Mutating a nanobody against an LprI-like domain

The surface this nanobody covers is a largely helical face of its target, a lysozyme inhibitor LprI-like N-terminal domain-containing protein. Glutamates flank a histidine in one part of the site, while a tyrosine sits among amide and basic side chains in another. All structures and binding effects here are computed rather than measured.

Target sequence: MHHQPWIFGLAVTLLLGVGGGSSAARAAPLDCSHIELSEQVDRCAQQDKERADNALNQSYQALLERVHNLYPRSLLQEQEYLGKLKNAQRAWIKYRDSTCVLEAFEVAPGKPAHVTLINRCVTRLSNERSRYLEQLLPQ

Starting nanobody: EVQLVESGGGLVQTGGSLRLSCTASGSIPSFNVMGWYRQVPGTQYELVAGIRSSGSTKYEDSVKGRFTISRDNAKNTLYLQMNSLKPEDTGMYYCAGWNVKQGEDSWGQGTQVTVSS

Computed backbone of the complex, before any changes:
Amino acid sequence: MHHQPWIFGLAVTLLLGVGGGSSAARAAPLDCSHIELSEQVDRCAQQDKERADNALNQSYQALLERVHNLYPRSLLQEQEYLGKLKNAQRAWIKYRDSTCVLEAFEVAPGKPAHVTLINRCVTRLSNERSRYLEQLLPQ
Amino acid sequence: EVQLVESGGGLVQTGGSLRLSCTASGSIPSFNVMGWYRQVPGTQYELVAGIRSSGSTKYEDSVKGRFTISRDNAKNTLYLQMNSLKPEDTGMYYCAGWNVKQGEDSWGQGTQVTVSS
Repeated sequence: MHHQPWIFGLAVTLLLGVGGGSSAARAAPLDCSHIELSEQVDRCAQQDKERADNALNQSYQALLERVHNLYPRSLLQEQEYLGKLKNAQRAWIKYRDSTCVLEAFEVAPGKPAHVTLINRCVTRLSNERSRYLEQLLPQ
Repeated sequence: EVQLVESGGGLVQTGGSLRLSCTASGSIPSFNVMGWYRQVPGTQYELVAGIRSSGSTKYEDSVKGRFTISRDNAKNTLYLQMNSLKPEDTGMYYCAGWNVKQGEDSWGQGTQVTVSS
């Protein structure tokens, strides 16, 4: 458990695969509205993080379309905006990962609860980032 | 880590055509933006054509109407069809993609396009 992949930049979709060495076993769909086991708590936090990552990706894609539409005649202005957006996103990823390590500090690395705290923090910050991106530019 | 590998460059006469291919080791739909860049000797990289995951495209003015960017998600391949080539199109052509989840660019090593008069 001490060798679980670090979560900086990417939630580890590989963390959970205890079932098989080469291929992660795919668990049956779980019902996060009805949790009976501590393992299910951890799996639900992982799902929440994956949903938040996908929501961020969607918000970012929608913003890319708004930028495209705002600068229809100026490839240069569009590229300048996208460059600044890319830089802001890199800085945010560094902030997110450092903050989530900090928030998980009180639980020893290698315990399932440590990873769950990371995933919950990433979920919260990613959803906040999505809402921020959705407010950029008209629409 | 996604690797991008370009192919299809070469020597062609003015007015000729080439089709560049960029094959990804991972999923192309994972990129929010992909594009073709070129570096003309002695200059900076310039975006030639871009495509978003939505399918929306954009072209540098000097290639509009002559070049077409497209992708095939099933083959994990991005294409650039270049028609009516001019000596000014000579340069090293690079495939690149941006993935918001990773916060990083992926770049290929480039393929040379040379247009002779």

Numbering is sequential along each chain, with no antibody scheme. The binder's CDR2 loop meets target Glu65, His68 and Glu78, and its CDR3 covers target Tyr60, Lys86, Gln89 and Arg90. Every mutation is in the binder. Each mutant is built on and compared with the reference, meaning the best design so far, initially the starting nanobody.

As a result of Thr57Ala + Trp98Ile, predicted affinity decreases. Binder Trp98 hydrogen-bonds to target Tyr60 and lies against it, Lys86, Gln89 and Arg90, whereas binder Thr57 only grazes target His68. Isoleucine has neither the broad ring nor its hydrogen-bond donor, a plausible cost, though the mutant cannot be placed reliably.

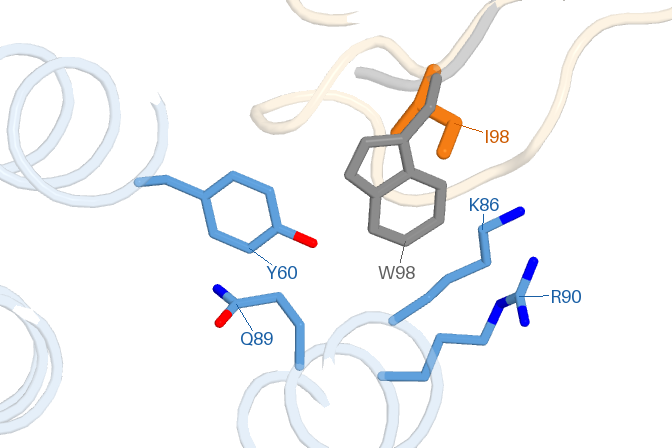
Trp98Ile overlaid on the reference pose by target Tyr60, Lys86, Gln89 and Arg90, with the old side chain gray, the new one orange and target residues blue. Here and below, any dashes link polar atoms that lie close in one sampled model; the text counts only contacts that most of the models share.

Introducing Ser54His + Glu104Lys lowers the binder's expected affinity. Binder Ser54 hydrogen-bonds to target Glu65, and binder Glu104 has no lasting contact. A bulky histidine may fit poorly, or the charge reversal may matter near the target's basic residues, but there is no dependable pose to check either idea.

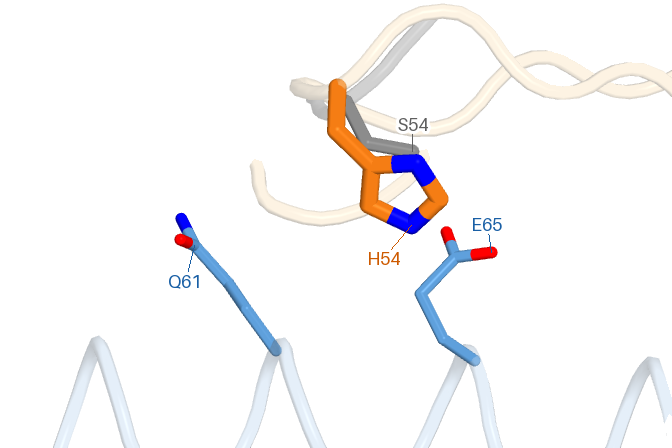
Ser54His overlaid on the reference pose, with target Gln61 and Glu65.

The outcome of Trp98Tyr + Asp105Gln is a predicted loss of binding. Binder Asp105 forms salt bridges with target Lys86 and Arg90, which neutral glutamine cannot do, and the ring at binder position 98 shrinks beside those same residues. The new binding geometry is uncertain, and either change could contribute.

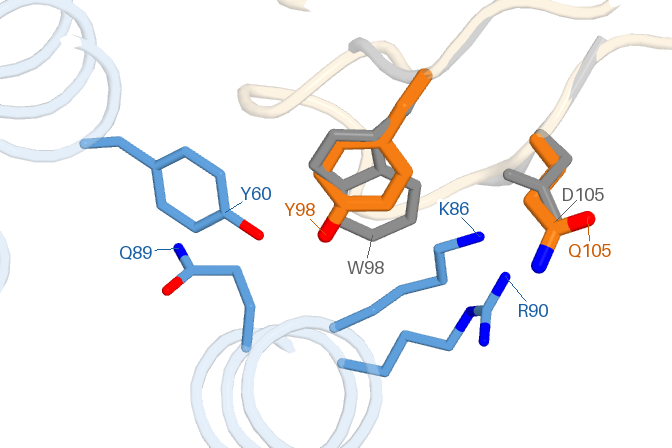
Trp98Tyr + Asp105Gln overlaid on the reference pose, with target Tyr60, Lys86, Gln89 and Arg90.

Against the target, the Arg52His + Trp98Tyr form is predicted to perform worse than the reference. Binder Arg52 hydrogen-bonds to target His68 and pairs with target Glu78. Histidine is shorter and mostly neutral, so it probably gives up that salt bridge. No reliable pose emerges, and the tyrosine's share cannot be separated out.

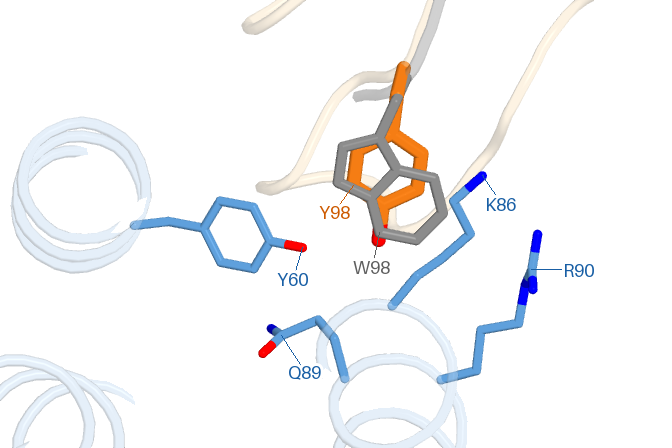
Trp98Tyr overlaid on the reference pose, with target Tyr60, Lys86, Gln89 and Arg90.

As a result of Asn32Gln + Lys101Ser, computed affinity falls. Binder Asn32 hydrogen-bonds to target Asn57, while binder Lys101 just brushes target Asp53, Asn54 and Ile93. Lengthening the amide or removing a positive charge near an aspartate could hurt, but the mutant's placement is unresolved. The starting design remains the reference.

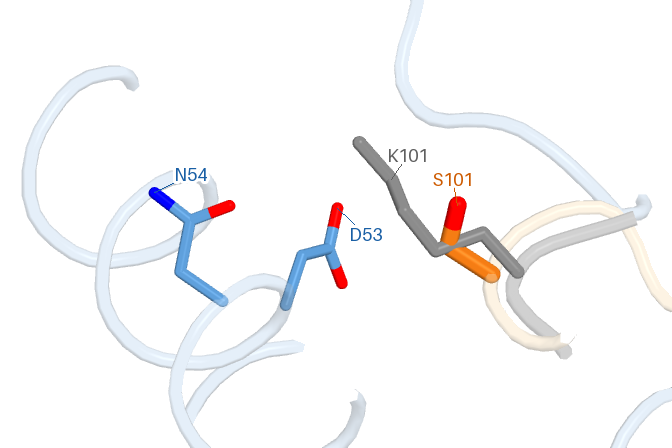
Lys101Ser overlaid on the reference pose, with target Asp53 and Asn54.

Introducing Asn32Val + Val33Leu + Trp98Tyr + Gly103Phe increases predicted affinity, and this mutant becomes the reference. Binder Phe103 keeps glycine's backbone hydrogen bond to target Arg90 and adds a ring against target Tyr60, Gln89 and Ile93. Binder Tyr98 covers less than tryptophan but still hydrogen-bonds to target Tyr60. In CDR1, Val32 trades the bond to target Asn57 for contact with Gln61, and binder Leu33 leaves target Leu64 to skim Leu82 and Lys86.

The binder also shifts. Its Arg52 gains target Glu65 and the Leu64 backbone, its Ser56 takes over the hydrogen bond to target His68, and its Ser53 and Ser54 lose their bonds. Trp98Tyr appears in two earlier losers, so context seems to matter: perhaps the phenylalanine covers surface that the smaller ring vacates. No mutation can be credited alone.

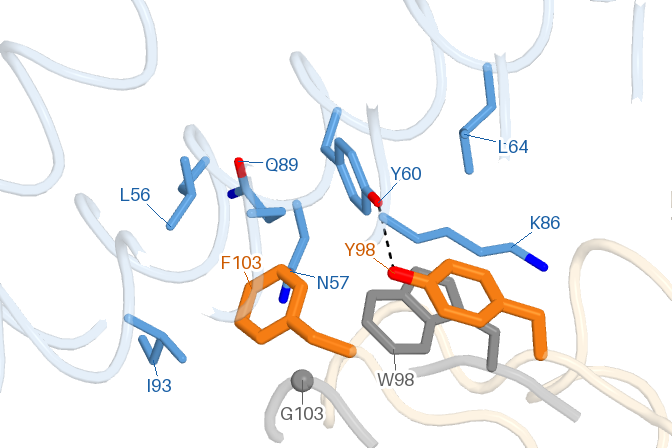
Trp98Tyr + Gly103Phe among target residues including Tyr60, Lys86, Gln89 and Ile93.

The outcome of Thr57Ala + Val100Thr is a gain in modelled binding, and both are carried forward. Binder Val100 rests against target Tyr60 and Gln61. Threonine, of similar size but with a hydroxyl, stays against Tyr60 and hydrogen-bonds to target Asn57 and Gln61. That looks the likelier explanation, since binder position 57 has no stable contact before or after, but neither mutation is tested alone.

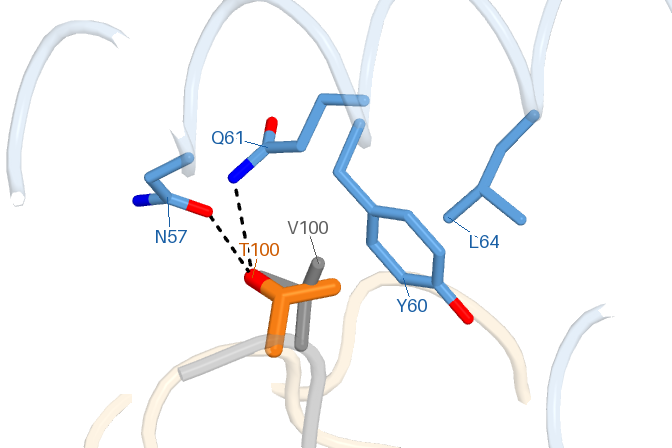
Val100Thr with target Asn57, Tyr60, Gln61 and Leu64.

The Ser56Gly + Asp105Asn form is predicted to perform far worse against the target than the reference. Glycine removes the hydroxyl that bonds to target His68, and asparagine removes the charge that pairs with target Lys86. Weakening CDR2 and CDR3 together may explain the large drop, although no trustworthy pose confirms it.

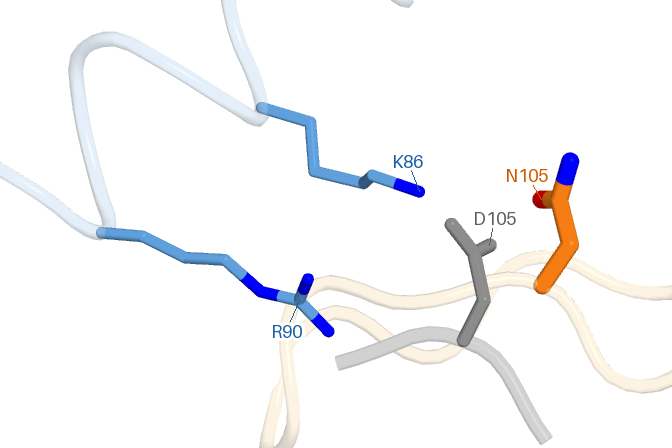
Asp105Asn with target Lys86 and Arg90.

As a result of Arg52Ser + Asn99Tyr, expected affinity decreases. Binder Ser52 still touches target His68 but loses arginine's salt bridges to Glu65 and Glu78 and its bond to the Leu64 backbone. Binder Tyr99 offers only a glancing contact with target Tyr60, apparently too little in return. The pose moves, and binder Ser56 comes off target His68.

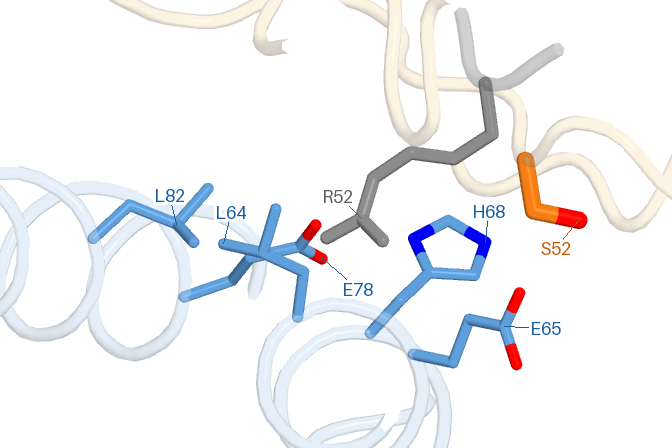
Arg52Ser with target Leu64, Glu65, His68, Glu78 and Leu82.

Introducing Lys58Asn + Gln102Asp reduces computed affinity. Binder Lys58 runs along target His68, Pro72 and Leu75, bonds to the backbones of His68 and Tyr71, and forms a salt bridge with Glu78. The shorter, neutral asparagine hydrogen-bonds to Glu78 but loses the backbone bonds and the charge pairing, which is probably costly. Binder Asp102 scarcely reaches target Arg90 and Ile93, and in the shifted pose binder Ser56 and Thr100 lose bonds to target His68 and Gln61, respectively.

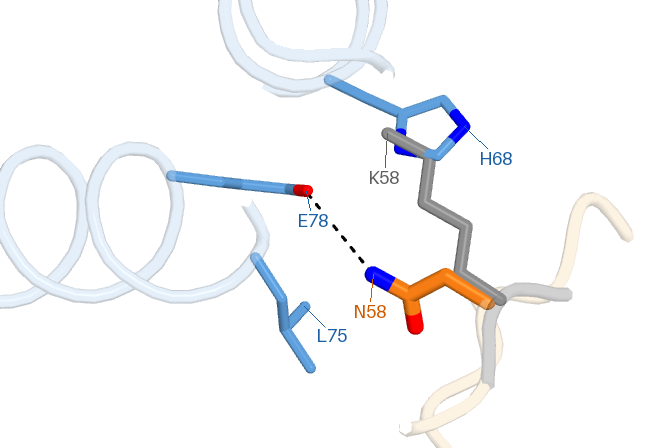
Lys58Asn, with the old binder overlaid on the new pose, beside target His68, Leu75 and Glu78.

The outcome of Phe103Tyr + Asp105Tyr is a predicted gain in binding, making this the new reference. Binder Tyr103 keeps its ring against target Tyr60 and Gln89, exchanges contact with Ile93 for Arg90, and adds a hydrogen bond to Gln89. Binder Tyr105 lies along target Lys86 in place of the salt bridge, suggesting that an acid is dispensable here. Target Arg90 also gains a bond to the backbone of binder Gln102 and a salt bridge with binder Glu104.

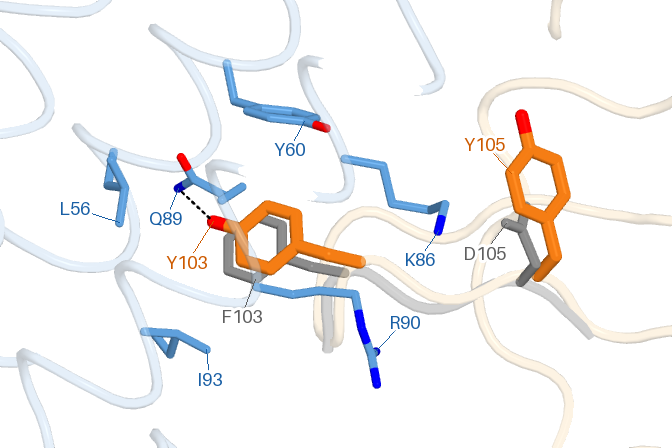
Phe103Tyr + Asp105Tyr among target residues including Tyr60, Lys86, Gln89 and Arg90.

Against the target, the Lys58Asn + Tyr103Phe form is expected to perform far worse than the reference. It lacks both the amine that engages target Glu78 and the hydroxyl available to target Gln89, and it has no convincing pose. Phenylalanine serves at binder position 103 in earlier references, so the missing lysine is the stronger suspect.

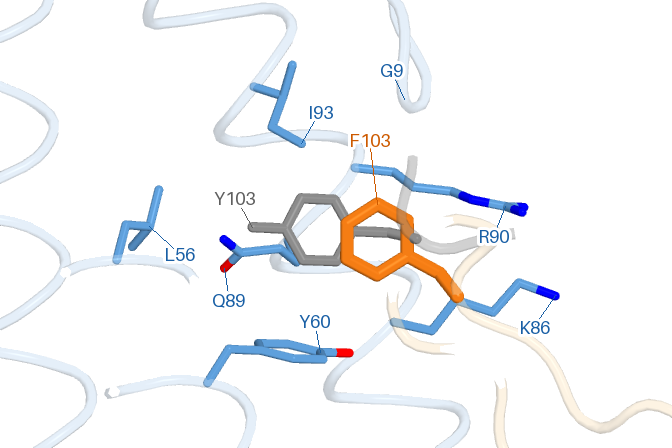
Tyr103Phe among target residues including Tyr60, Gln89, Arg90 and Ile93.

As a result of Lys58Asn + Gln102Asp, now made on the newer reference, predicted affinity drops sharply. Binder Asp102 preserves the backbone bond to target Arg90, while binder Asn58 again gives up the Glu78 salt bridge and the bonds to the target backbone. Binder Ser56 and Thr100 lose the same hydrogen bonds as before. This again points toward the lysine, though the contacts do not explain the larger penalty.

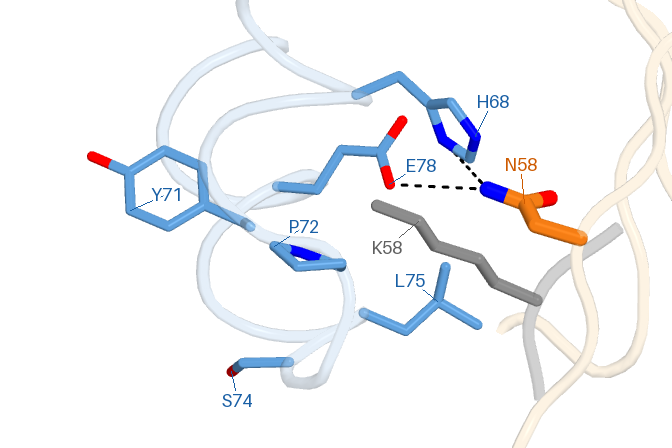
Lys58Asn with target His68, Tyr71, Pro72, Ser74, Leu75 and Glu78.

Introducing Arg52Ser + Lys58Asn + Thr100Val + Tyr105Glu greatly decreases modelled affinity. CDR2 loses its salt bridges to target Glu65 and Glu78, although binder Asn58 hydrogen-bonds to target His68 and Glu78. Binder Val100 drops the bonds to target Asn57 and Gln61, and binder Tyr98 parts from target Tyr60. Binder Glu105 restores a salt bridge with target Lys86, which evidently cannot offset the rest.

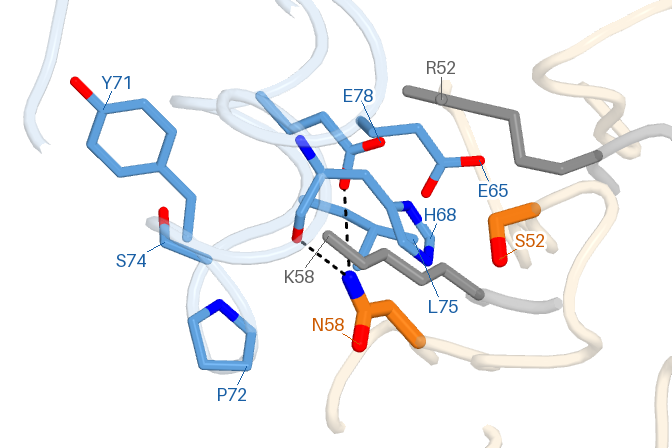
Lys58Asn + Arg52Ser among target residues including Glu65, His68, Leu75 and Glu78.

The outcome of Arg52Ser + Ser56Met + Thr100Arg + Tyr103Lys is a large predicted loss of binding. Each replaced side chain has polar partners on the target: Glu65 and Glu78 for the arginine, His68 for the serine, Asn57 and Gln61 for the threonine, and Gln89 for the tyrosine. Extra positive charge in CDR3 may also be repelled by target Arg90, but the pose is too uncertain to say.

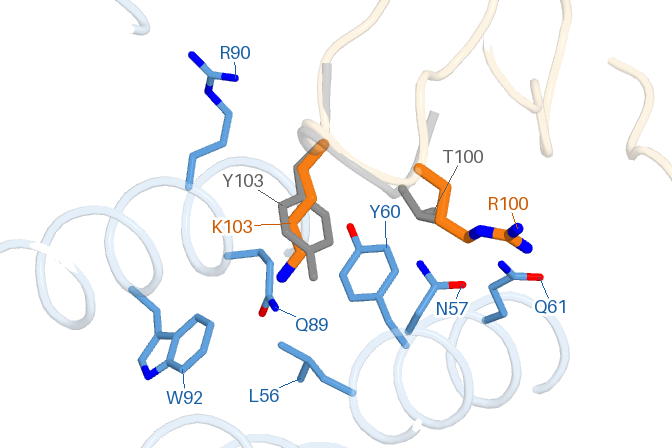
Tyr103Lys + Thr100Arg overlaid on the reference pose, near target Asn57, Tyr60, Gln61, Gln89 and Arg90.

The best design overall is therefore the reference left by Phe103Tyr + Asp105Tyr. Relative to the start, it carries Asn32Val + Val33Leu + Thr57Ala + Trp98Tyr + Val100Thr + Gly103Tyr + Asp105Tyr. Its predicted binding is far better, with moderate confidence in the modelled interface.

Final nanobody: EVQLVESGGGLVQTGGSLRLSCTASGSIPSFVLMGWYRQVPGTQYELVAGIRSSGSAKYEDSVKGRFTISRDNAKNTLYLQMNSLKPEDTGMYYCAGYNTKQYEYSWGQGTQVTVSS

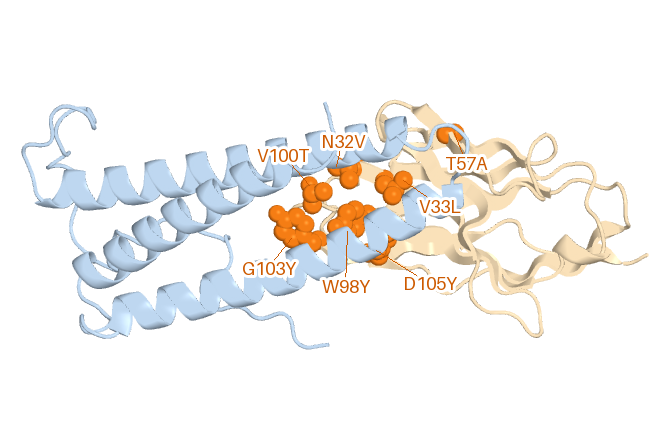
The whole final complex, with the target pale blue, the binder pale orange and side chains that differ from the start as orange spheres.

Opposite target Glu65, His68 and Glu78, the predictions favor long, positive side chains, namely binder Arg52 and Lys58, which reach both the acids and the target backbone. Binder Ser56 supplies a small hydroxyl for target His68. Supporting contacts come from binder Val32 against target Gln61 and Leu64, and from framework Leu47 against target Leu75 and Gln79.

Over target Tyr60, Lys86, Gln89 and Arg90, they favor aromatic side chains at binder positions 98, 103 and 105, with tyrosine adding hydrogen bonds at 98 and 103. Binder Thr100 gives target Asn57 and Gln61 a compact polar partner, and binder Glu104 complements target Arg90. They disfavor shortening or neutralizing binder positions 52 and 58, replacing Ser56, and adding positive charge to CDR3. Since every mutant combines mutations, each single-position preference is an inference.